Side-chain changes in a nanobody against a bacterial CRM domain

The starting design was a nanobody of 116 residues, modelled against a CRM domain-containing protein from a Gammaproteobacteria bacterium. Residues are numbered sequentially along each chain, not by an antibody scheme.

Target sequence: MHLSNADKKRFRTIGHKLNPVVIIAQKGLTENIRKEIERALTKQEVIKIKLITCSREDKKAMTEFICGKFGAQCIQSIGHMILLYRSSQKAEPRSS

Starting nanobody: QVQLQESGGGLVQAGGSLRLSCVASGRISSSDLMVWFRQAPGKERKFVAAIQYDLPGYAESVKGRFTISRDNAKNTVHLQMNSLKPEDTAVYYCHSIDFARSASYWGKGTQVTVSS

Predicted starting complex, target first:
Amino acid sequence: MHLSNADKKRFRTIGHKLNPVVIIAQKGLTENIRKEIERALTKQEVIKIKLITCSREDKKAMTEFICGKFGAQCIQSIGHMILLYRSSQKAEPRSS
Amino acid sequence: QVQLQESGGGLVQAGGSLRLSCVASGRISSSDLMVWFRQAPGKERKFVAAIQYDLPGYAESVKGRFTISRDNAKNTVHLQMNSLKPEDTAVYYCHSIDFARSASYWGKGTQVTVSS
């Protein structure tokens, strides 16, 4: 789904007040964390994740991996936090 | 300490295929994030694909054309690259992230050149 610049700004404002739904640290994207992220994205189009890595490059790599896995878009990355957006399921009627 | 060595690069015509391999000298765990990056001349390294716990993830530009896989018995990660385009020309780097030990490692890279 394509996000307009106005929608990105609106979601970042909402995301500023969000608490992280999970913390991803020493074990990476475990099964329990994957289940919680999917549950959160099913209920909300924007979620916040705390992502603790050793370097900026590793944070970018893990963020890209998460986005690819969940079909999500990273709309903000500041410090140890990332905001993920995924459109509502009613806009994608086909499954694959 | 882990050393990563890429292989399988080369010159191929557009539409062709290549299979890259990355062999680790030390043990790699299923919990390690194994990543392929690429870097074209004068550009920043870009994420291509990664795998953790046998779950793959892909950059949008390669989705449907590239497949990442791992062979834990051989400490090897592969990148199968199909339907190659000139835009895929780059040095491809293997990168491992060991979250448990807070360590990461880079390979030396392998050149992929796709001619039109």

All structures and effects described here came from computation, not from experiment.

The nanobody lay across a target helix and its neighboring loops. Its Leu33, Phe47, Ala50 and Gln52 gathered around the target's Phe65, while framework Phe37 met Ala61. CDR2 hydrogen-bonded to the loop backbone at Lys27 and Leu29, and CDR3 covered Gln26, Cys54, Asp58 and Met62. Each round altered the running best, initially this design.

Round 1 changed the binder's tyrosine 53 to serine. The tyrosine had hydrogen-bonded to the backbone of the target's Lys27 and rested against Leu29 and Thr30. The change brought a predicted decline in binding. Serine made no lasting contact, and the binder's Gln52 lost its hold on Gly28 and Leu29, suggesting that the ring helped seat CDR2 on this loop.

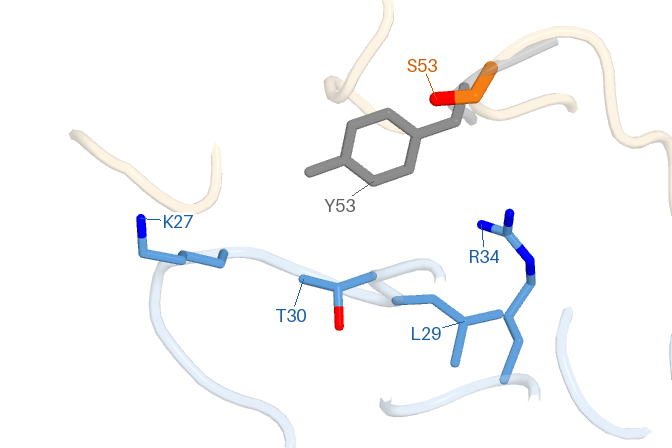
Tyrosine 53 to serine near the target's Lys27, Leu29 and Thr30, with the old side chain gray, the new one orange and target residues blue. Throughout, dashed lines are the polar contacts of just the one model drawn; some don't hold up in repeat predictions, and the text doesn't count them.

Round 2 changed isoleucine 51, which only grazed the target's Phe65, to leucine. Predicted binding persisted unchanged. Leucine grazed the same ring, so exchanging these isomers apparently mattered little.

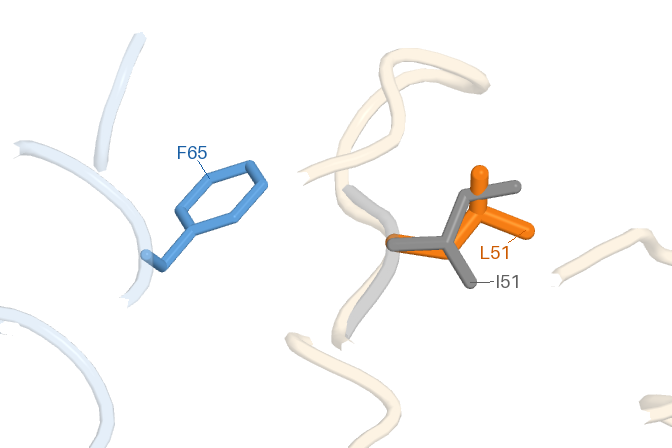
Isoleucine 51 to leucine beside the target's Phe65.

Round 3 changed phenylalanine 99, which lay against the target's Gln26 and Met62, to asparagine. The modelled interaction was undisturbed. Asparagine kept Gln26, gave up Met62 and hydrogen-bonded to the backbone of the target's Ile52. The polar contact may have offset the lost packing.

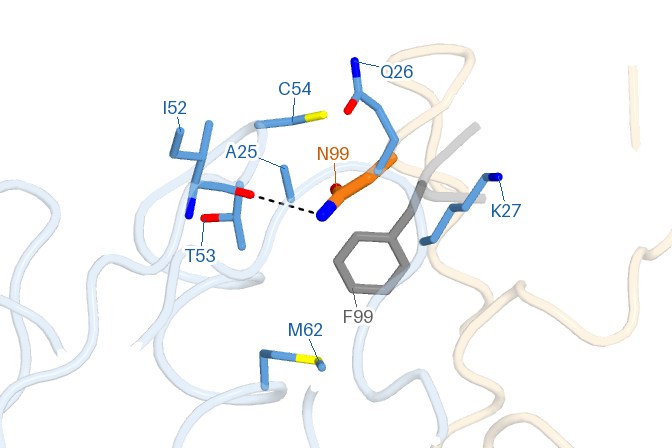
Phenylalanine 99 to asparagine near the target's Gln26, Ile52 and Met62.

Round 4 changed glutamine 52 to glutamate. The glutamine had touched the target's Gly28 and Phe65 and hydrogen-bonded to the Leu29 backbone. This variant was predicted to bind about as strongly as the running best. Glutamate, similar in shape, preserved those contacts. Elsewhere the binder's Arg45 formed a salt bridge with Glu57, without evident benefit.

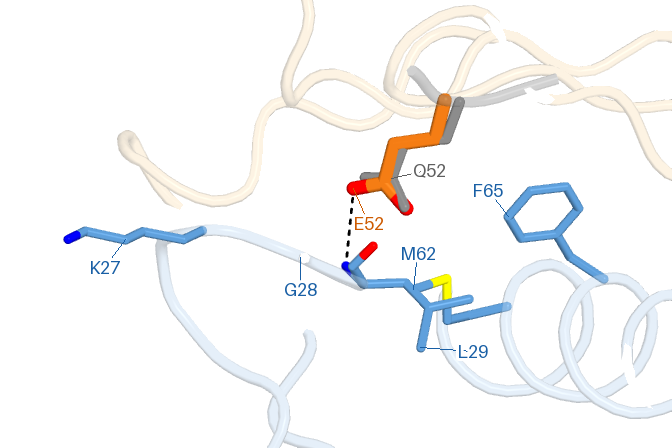
Glutamine 52 to glutamate near the target's Gly28, Leu29 and Phe65.

Round 5 changed alanine 50, which sat against the target's Phe65, to leucine. Predicted association was strongly disfavored relative to the running best. No reliable pose emerged, so the new contacts could not be read. Probably the space beside the ring suited a methyl group and little more.

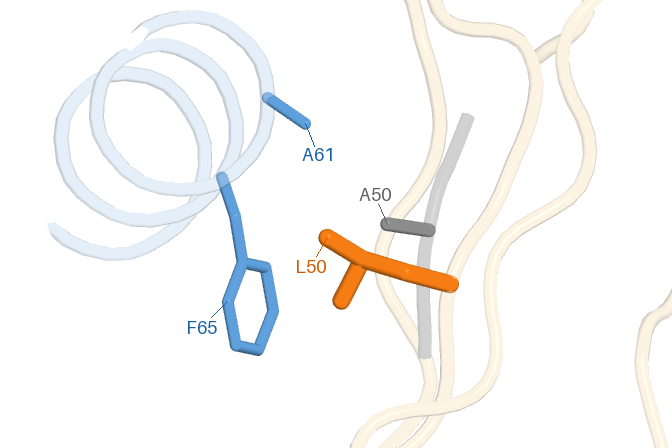
Alanine 50 to leucine near the target's Ala61 and Phe65.

Round 6 changed valine 35, which had no consistent contact with the target, to tryptophan. The modelled interface bound worse. Tryptophan reached the target's Ala61, Met62 and Phe65, but the binder's Gln52 slipped off Gly28. The bulky indole may have made its contacts at the expense of the surrounding fit.

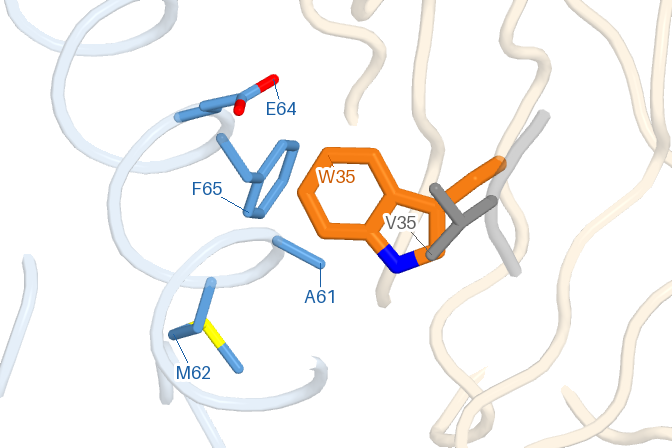
Valine 35 to tryptophan near the target's Ala61, Met62 and Phe65.

Round 7 changed valine 35 to leucine and proline 56 to isoleucine. The valine had stood clear of the target, and the proline had brushed Phe65. Together they gave a predicted improvement in binding, and both were carried forward. Leu35 reached Ala61, Ile56 lightly touched Phe65 and Lys69, and the binder's Leu55 gained Leu29. Leucine may have filled a small gap, or removing proline may have let CDR2 settle, but neither change was tested alone.

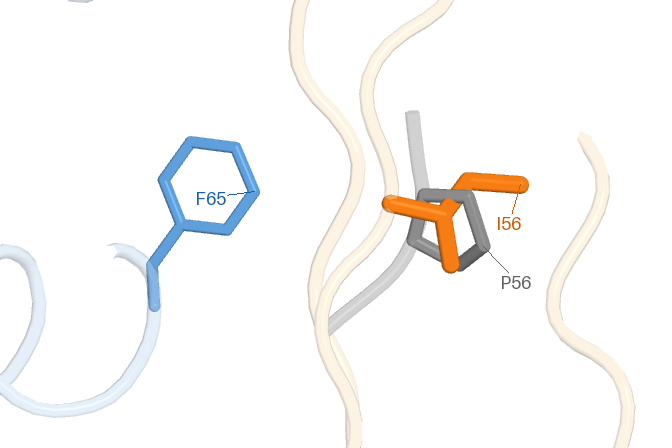
Proline 56 to isoleucine beside the target's Phe65.

Round 8 changed isoleucine 97, which packed against the target's Asp58, to methionine. Predicted binding deteriorated sharply. Methionine still met Asp58, and the binder's Gln52 even gained a hydrogen bond to the Lys27 backbone, so the contacts did not explain the loss. Isoleucine's stiffer, branched shape may have mattered.

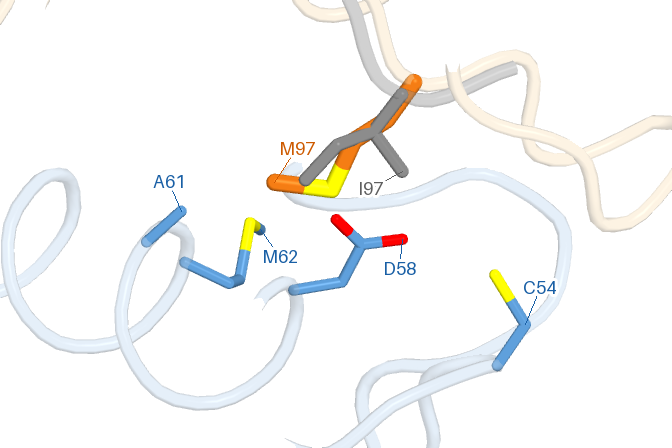
Isoleucine 97 to methionine near the target's Asp58, Ala61 and Met62.

Round 9 changed phenylalanine 99, by then touching the target's Gln26, Gly28 and Met62, to leucine. The modelled interaction was reinforced, and this design became the running best. Leucine kept Gln26, and the binder's Gln52 hydrogen-bonded to the Lys27 backbone, although its Phe37, Ser104 and Trp106 lost contacts. The reason was unclear; perhaps leucine fitted more easily than the ring while retaining a hydrophobic character that asparagine lacked.

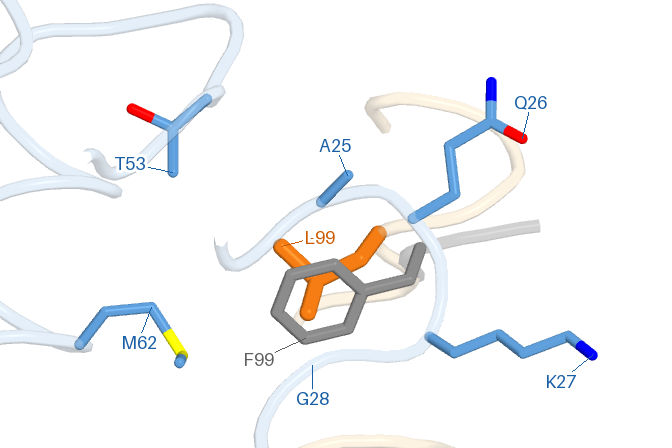
Phenylalanine 99 to leucine near the target's Gln26, Gly28 and Met62.

Round 10 changed leucine 35 to isoleucine and isoleucine 97 to valine. The former now just brushed the target's Ala61, and the latter lay on Asp58. This variant was predicted to bind more weakly than the running best. Both contacts survived, leaving no clear cause. Altered branching at 35 or the missing carbon at 97 could have loosened the fit.

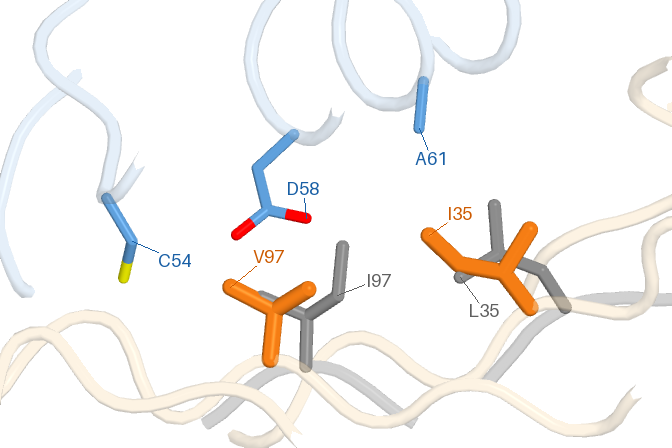
Leucine 35 to isoleucine and isoleucine 97 to valine near the target's Asp58 and Ala61.

Round 11 changed glycine 57, in slight contact with the target's Phe65, Gly68 and Lys69, to serine. Predicted association was disfavored relative to the running best. Serine pressed against those residues and hydrogen-bonded to the backbone of Phe65 and Lys69. The new bonds may not have repaid the loss of glycine's small size and backbone freedom so near the helix.

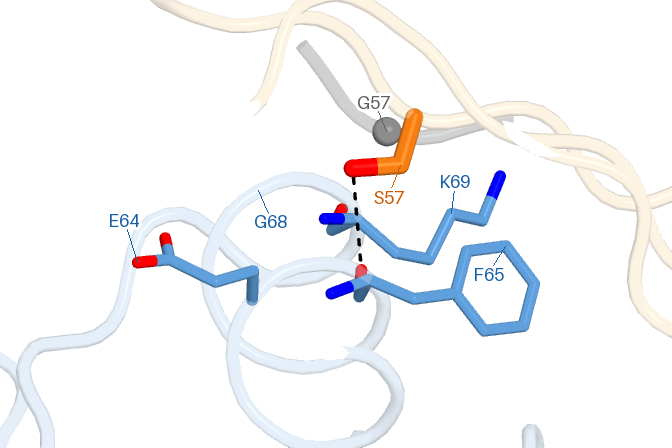
Glycine 57 to serine near the target's Phe65, Gly68 and Lys69.

Round 12 changed leucine 55, which rested on the target's Leu29 and Arg34, to tryptophan. The modelled interface bound no differently. Tryptophan additionally covered Glu31, Phe65 and Lys69 and hydrogen-bonded to the Leu29 backbone. The site evidently had room, but wider coverage alone brought no advantage.

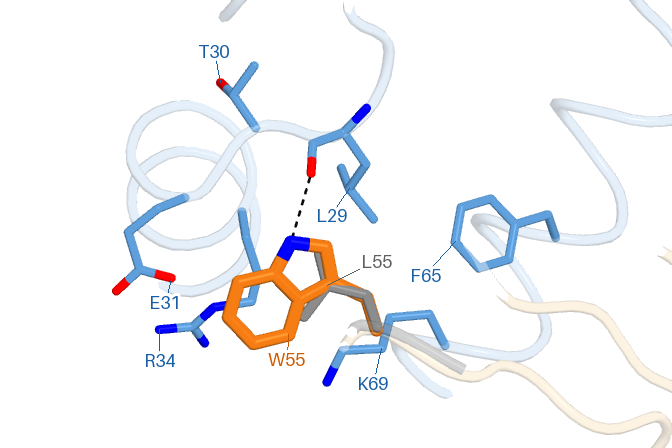
Leucine 55 to tryptophan near the target's Leu29, Glu31, Arg34, Phe65 and Lys69.

Round 13 changed serine 30, a CDR1 residue with no steady partner on the target, to aspartate. There was no appreciable shift in predicted binding. Aspartate found no partner either, and its charge presumably faced solvent.

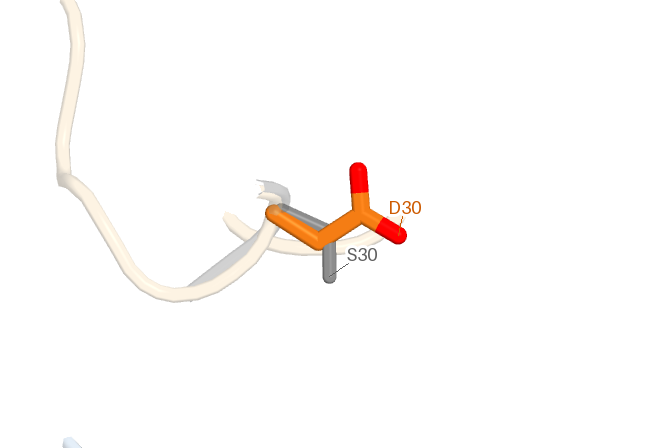
Serine 30 to aspartate, with no target residue close enough to be drawn.

Round 14 changed leucine 33, which packed against the target's Met62 and Phe65, to phenylalanine. Predicted binding deteriorated greatly. The ring kept both partners and reached Gly28, while the binder's Ser102 left Cys54 and other contacts shifted. A rigid aromatic group probably crowded this central site.

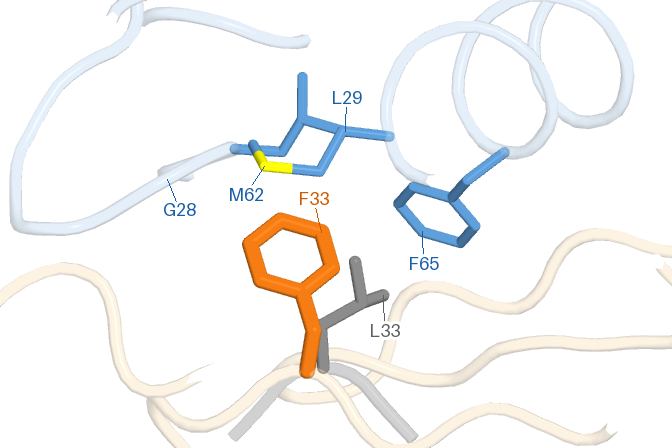
Leucine 33 to phenylalanine near the target's Gly28, Met62 and Phe65.

Round 15 changed the same leucine 33, on the target's Met62 and Phe65, to tyrosine. The modelled interaction was severely undermined. Tyrosine touched the same residues as phenylalanine, and its hydroxyl found no hydrogen bond with the target. The shared outcome pointed to ring size or shape as the difficulty.

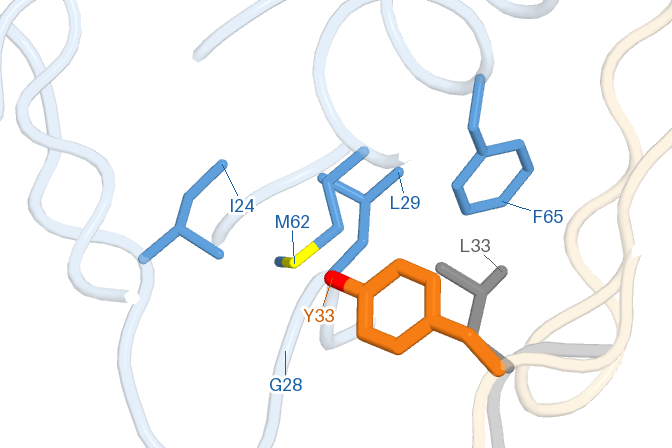
Leucine 33 to tyrosine near the target's Gly28, Met62 and Phe65.

Round 16 changed tyrosine 53 to proline and alanine 100 to glutamine. The tyrosine had held the target's Lys27, Leu29 and Thr30, and the alanine had grazed Gln26. This variant was predicted to bind far more weakly than the running best. Gln100 packed against Gln26, but Pro53 lost the tyrosine's contacts. Round 1 made that loss the likelier cause, although the two changes were not separated.

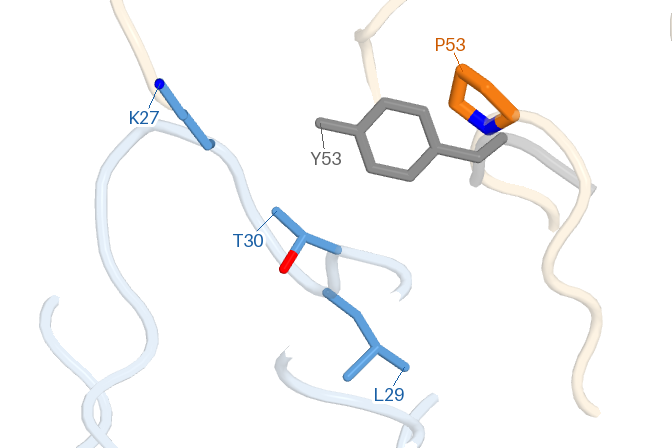
Tyrosine 53 to proline near the target's Lys27, Leu29 and Thr30.

Round 17 changed alanine 100, barely within reach of the target's Gln26, to leucine. Predicted association was on par with the running best. Leucine met Gln26 more fully, but a hydrophobic group probably had little to gain against this polar loop residue.

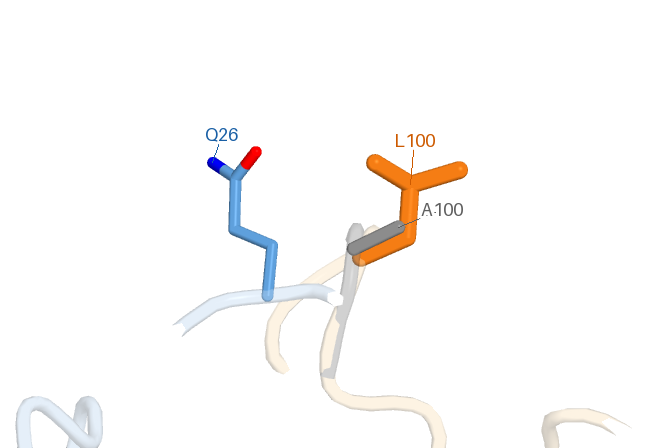
Alanine 100 to leucine beside the target's Gln26.

Round 18 changed alanine 50 to valine and isoleucine 51 to histidine. The alanine had sat against the target's Phe65, which the isoleucine only skimmed. The modelled interface bound much worse. Val50 stayed on Phe65, His51 made no stable contact, and the binder's Ser102 left Cys54. New salt bridges, from its Arg45 to Glu57 and its Asp54 to Arg34, did not compensate. Crowding at 50 would agree with round 5, though histidine could also have unsettled CDR2.

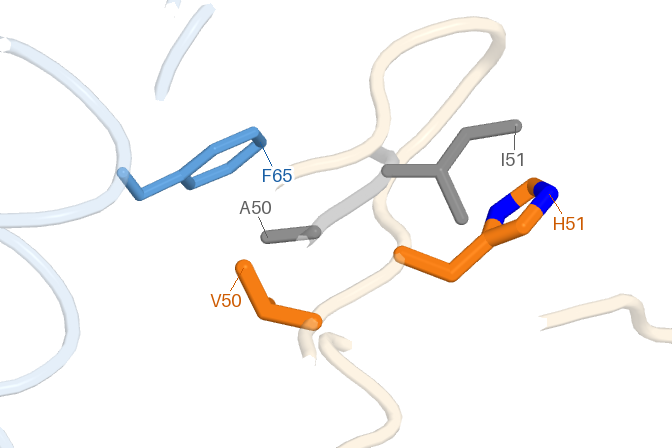
Alanine 50 to valine and isoleucine 51 to histidine beside the target's Phe65.

Round 19 changed leucine 55, on the target's Leu29 and Arg34, to isoleucine. The change brought a predicted improvement in binding and was kept. Isoleucine retained both partners and added Phe65 and Lys69, while the binder's Phe37 returned to Ala61. Since tryptophan had also reached Phe65 and Lys69 without benefit, the gain probably reflected the fit of a compact, branched side chain.

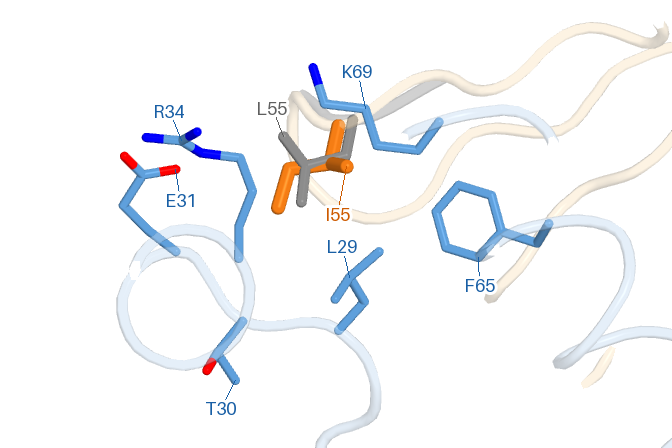
Leucine 55 to isoleucine near the target's Leu29, Arg34, Phe65 and Lys69.

That design was the best overall. It carried Leu35, Ile55, Ile56 and Leu99, had a confidently modelled interface and was predicted to bind far better than the starting nanobody.

Final nanobody: QVQLQESGGGLVQAGGSLRLSCVASGRISSSDLMLWFRQAPGKERKFVAAIQYDIIGYAESVKGRFTISRDNAKNTVHLQMNSLKPEDTAVYYCHSIDLARSASYWGKGTQVTVSS

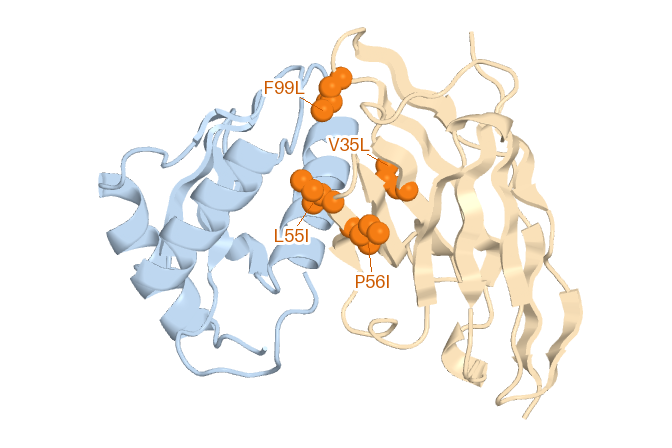
The final complex, with the target pale blue, the binder pale orange and the side chains that differ from the start as orange spheres.

For this target, the predictions favored a close, largely aliphatic fit around Phe65 and Met62. On the binder, that meant leucine at 33 and a small alanine at 50, with framework Phe47 alongside and glycine at 57. The target's loop from Lys27 to Thr30 was best served by the binder's Tyr53 and by a backbone hydrogen-bonding partner at 52, either glutamine or glutamate. Isoleucine was preferred at 55, spanning the target's Leu29 and Phe65, and at 97, against Asp58. Leucine was preferred at 99, beside Gln26 and Met62. Leu35 and Ile56 were favored as a pair, while binder positions 30 and 100 tolerated the single changes tried.

The predictions argued against aromatic rings at binder position 33, tryptophan at 35, extra bulk at 50 or 57, methionine at 97 and removal of Tyr53. Added hydrogen bonds, salt bridges and broader contact often brought no predicted gain, whereas the favored changes all placed leucine or isoleucine at the interface.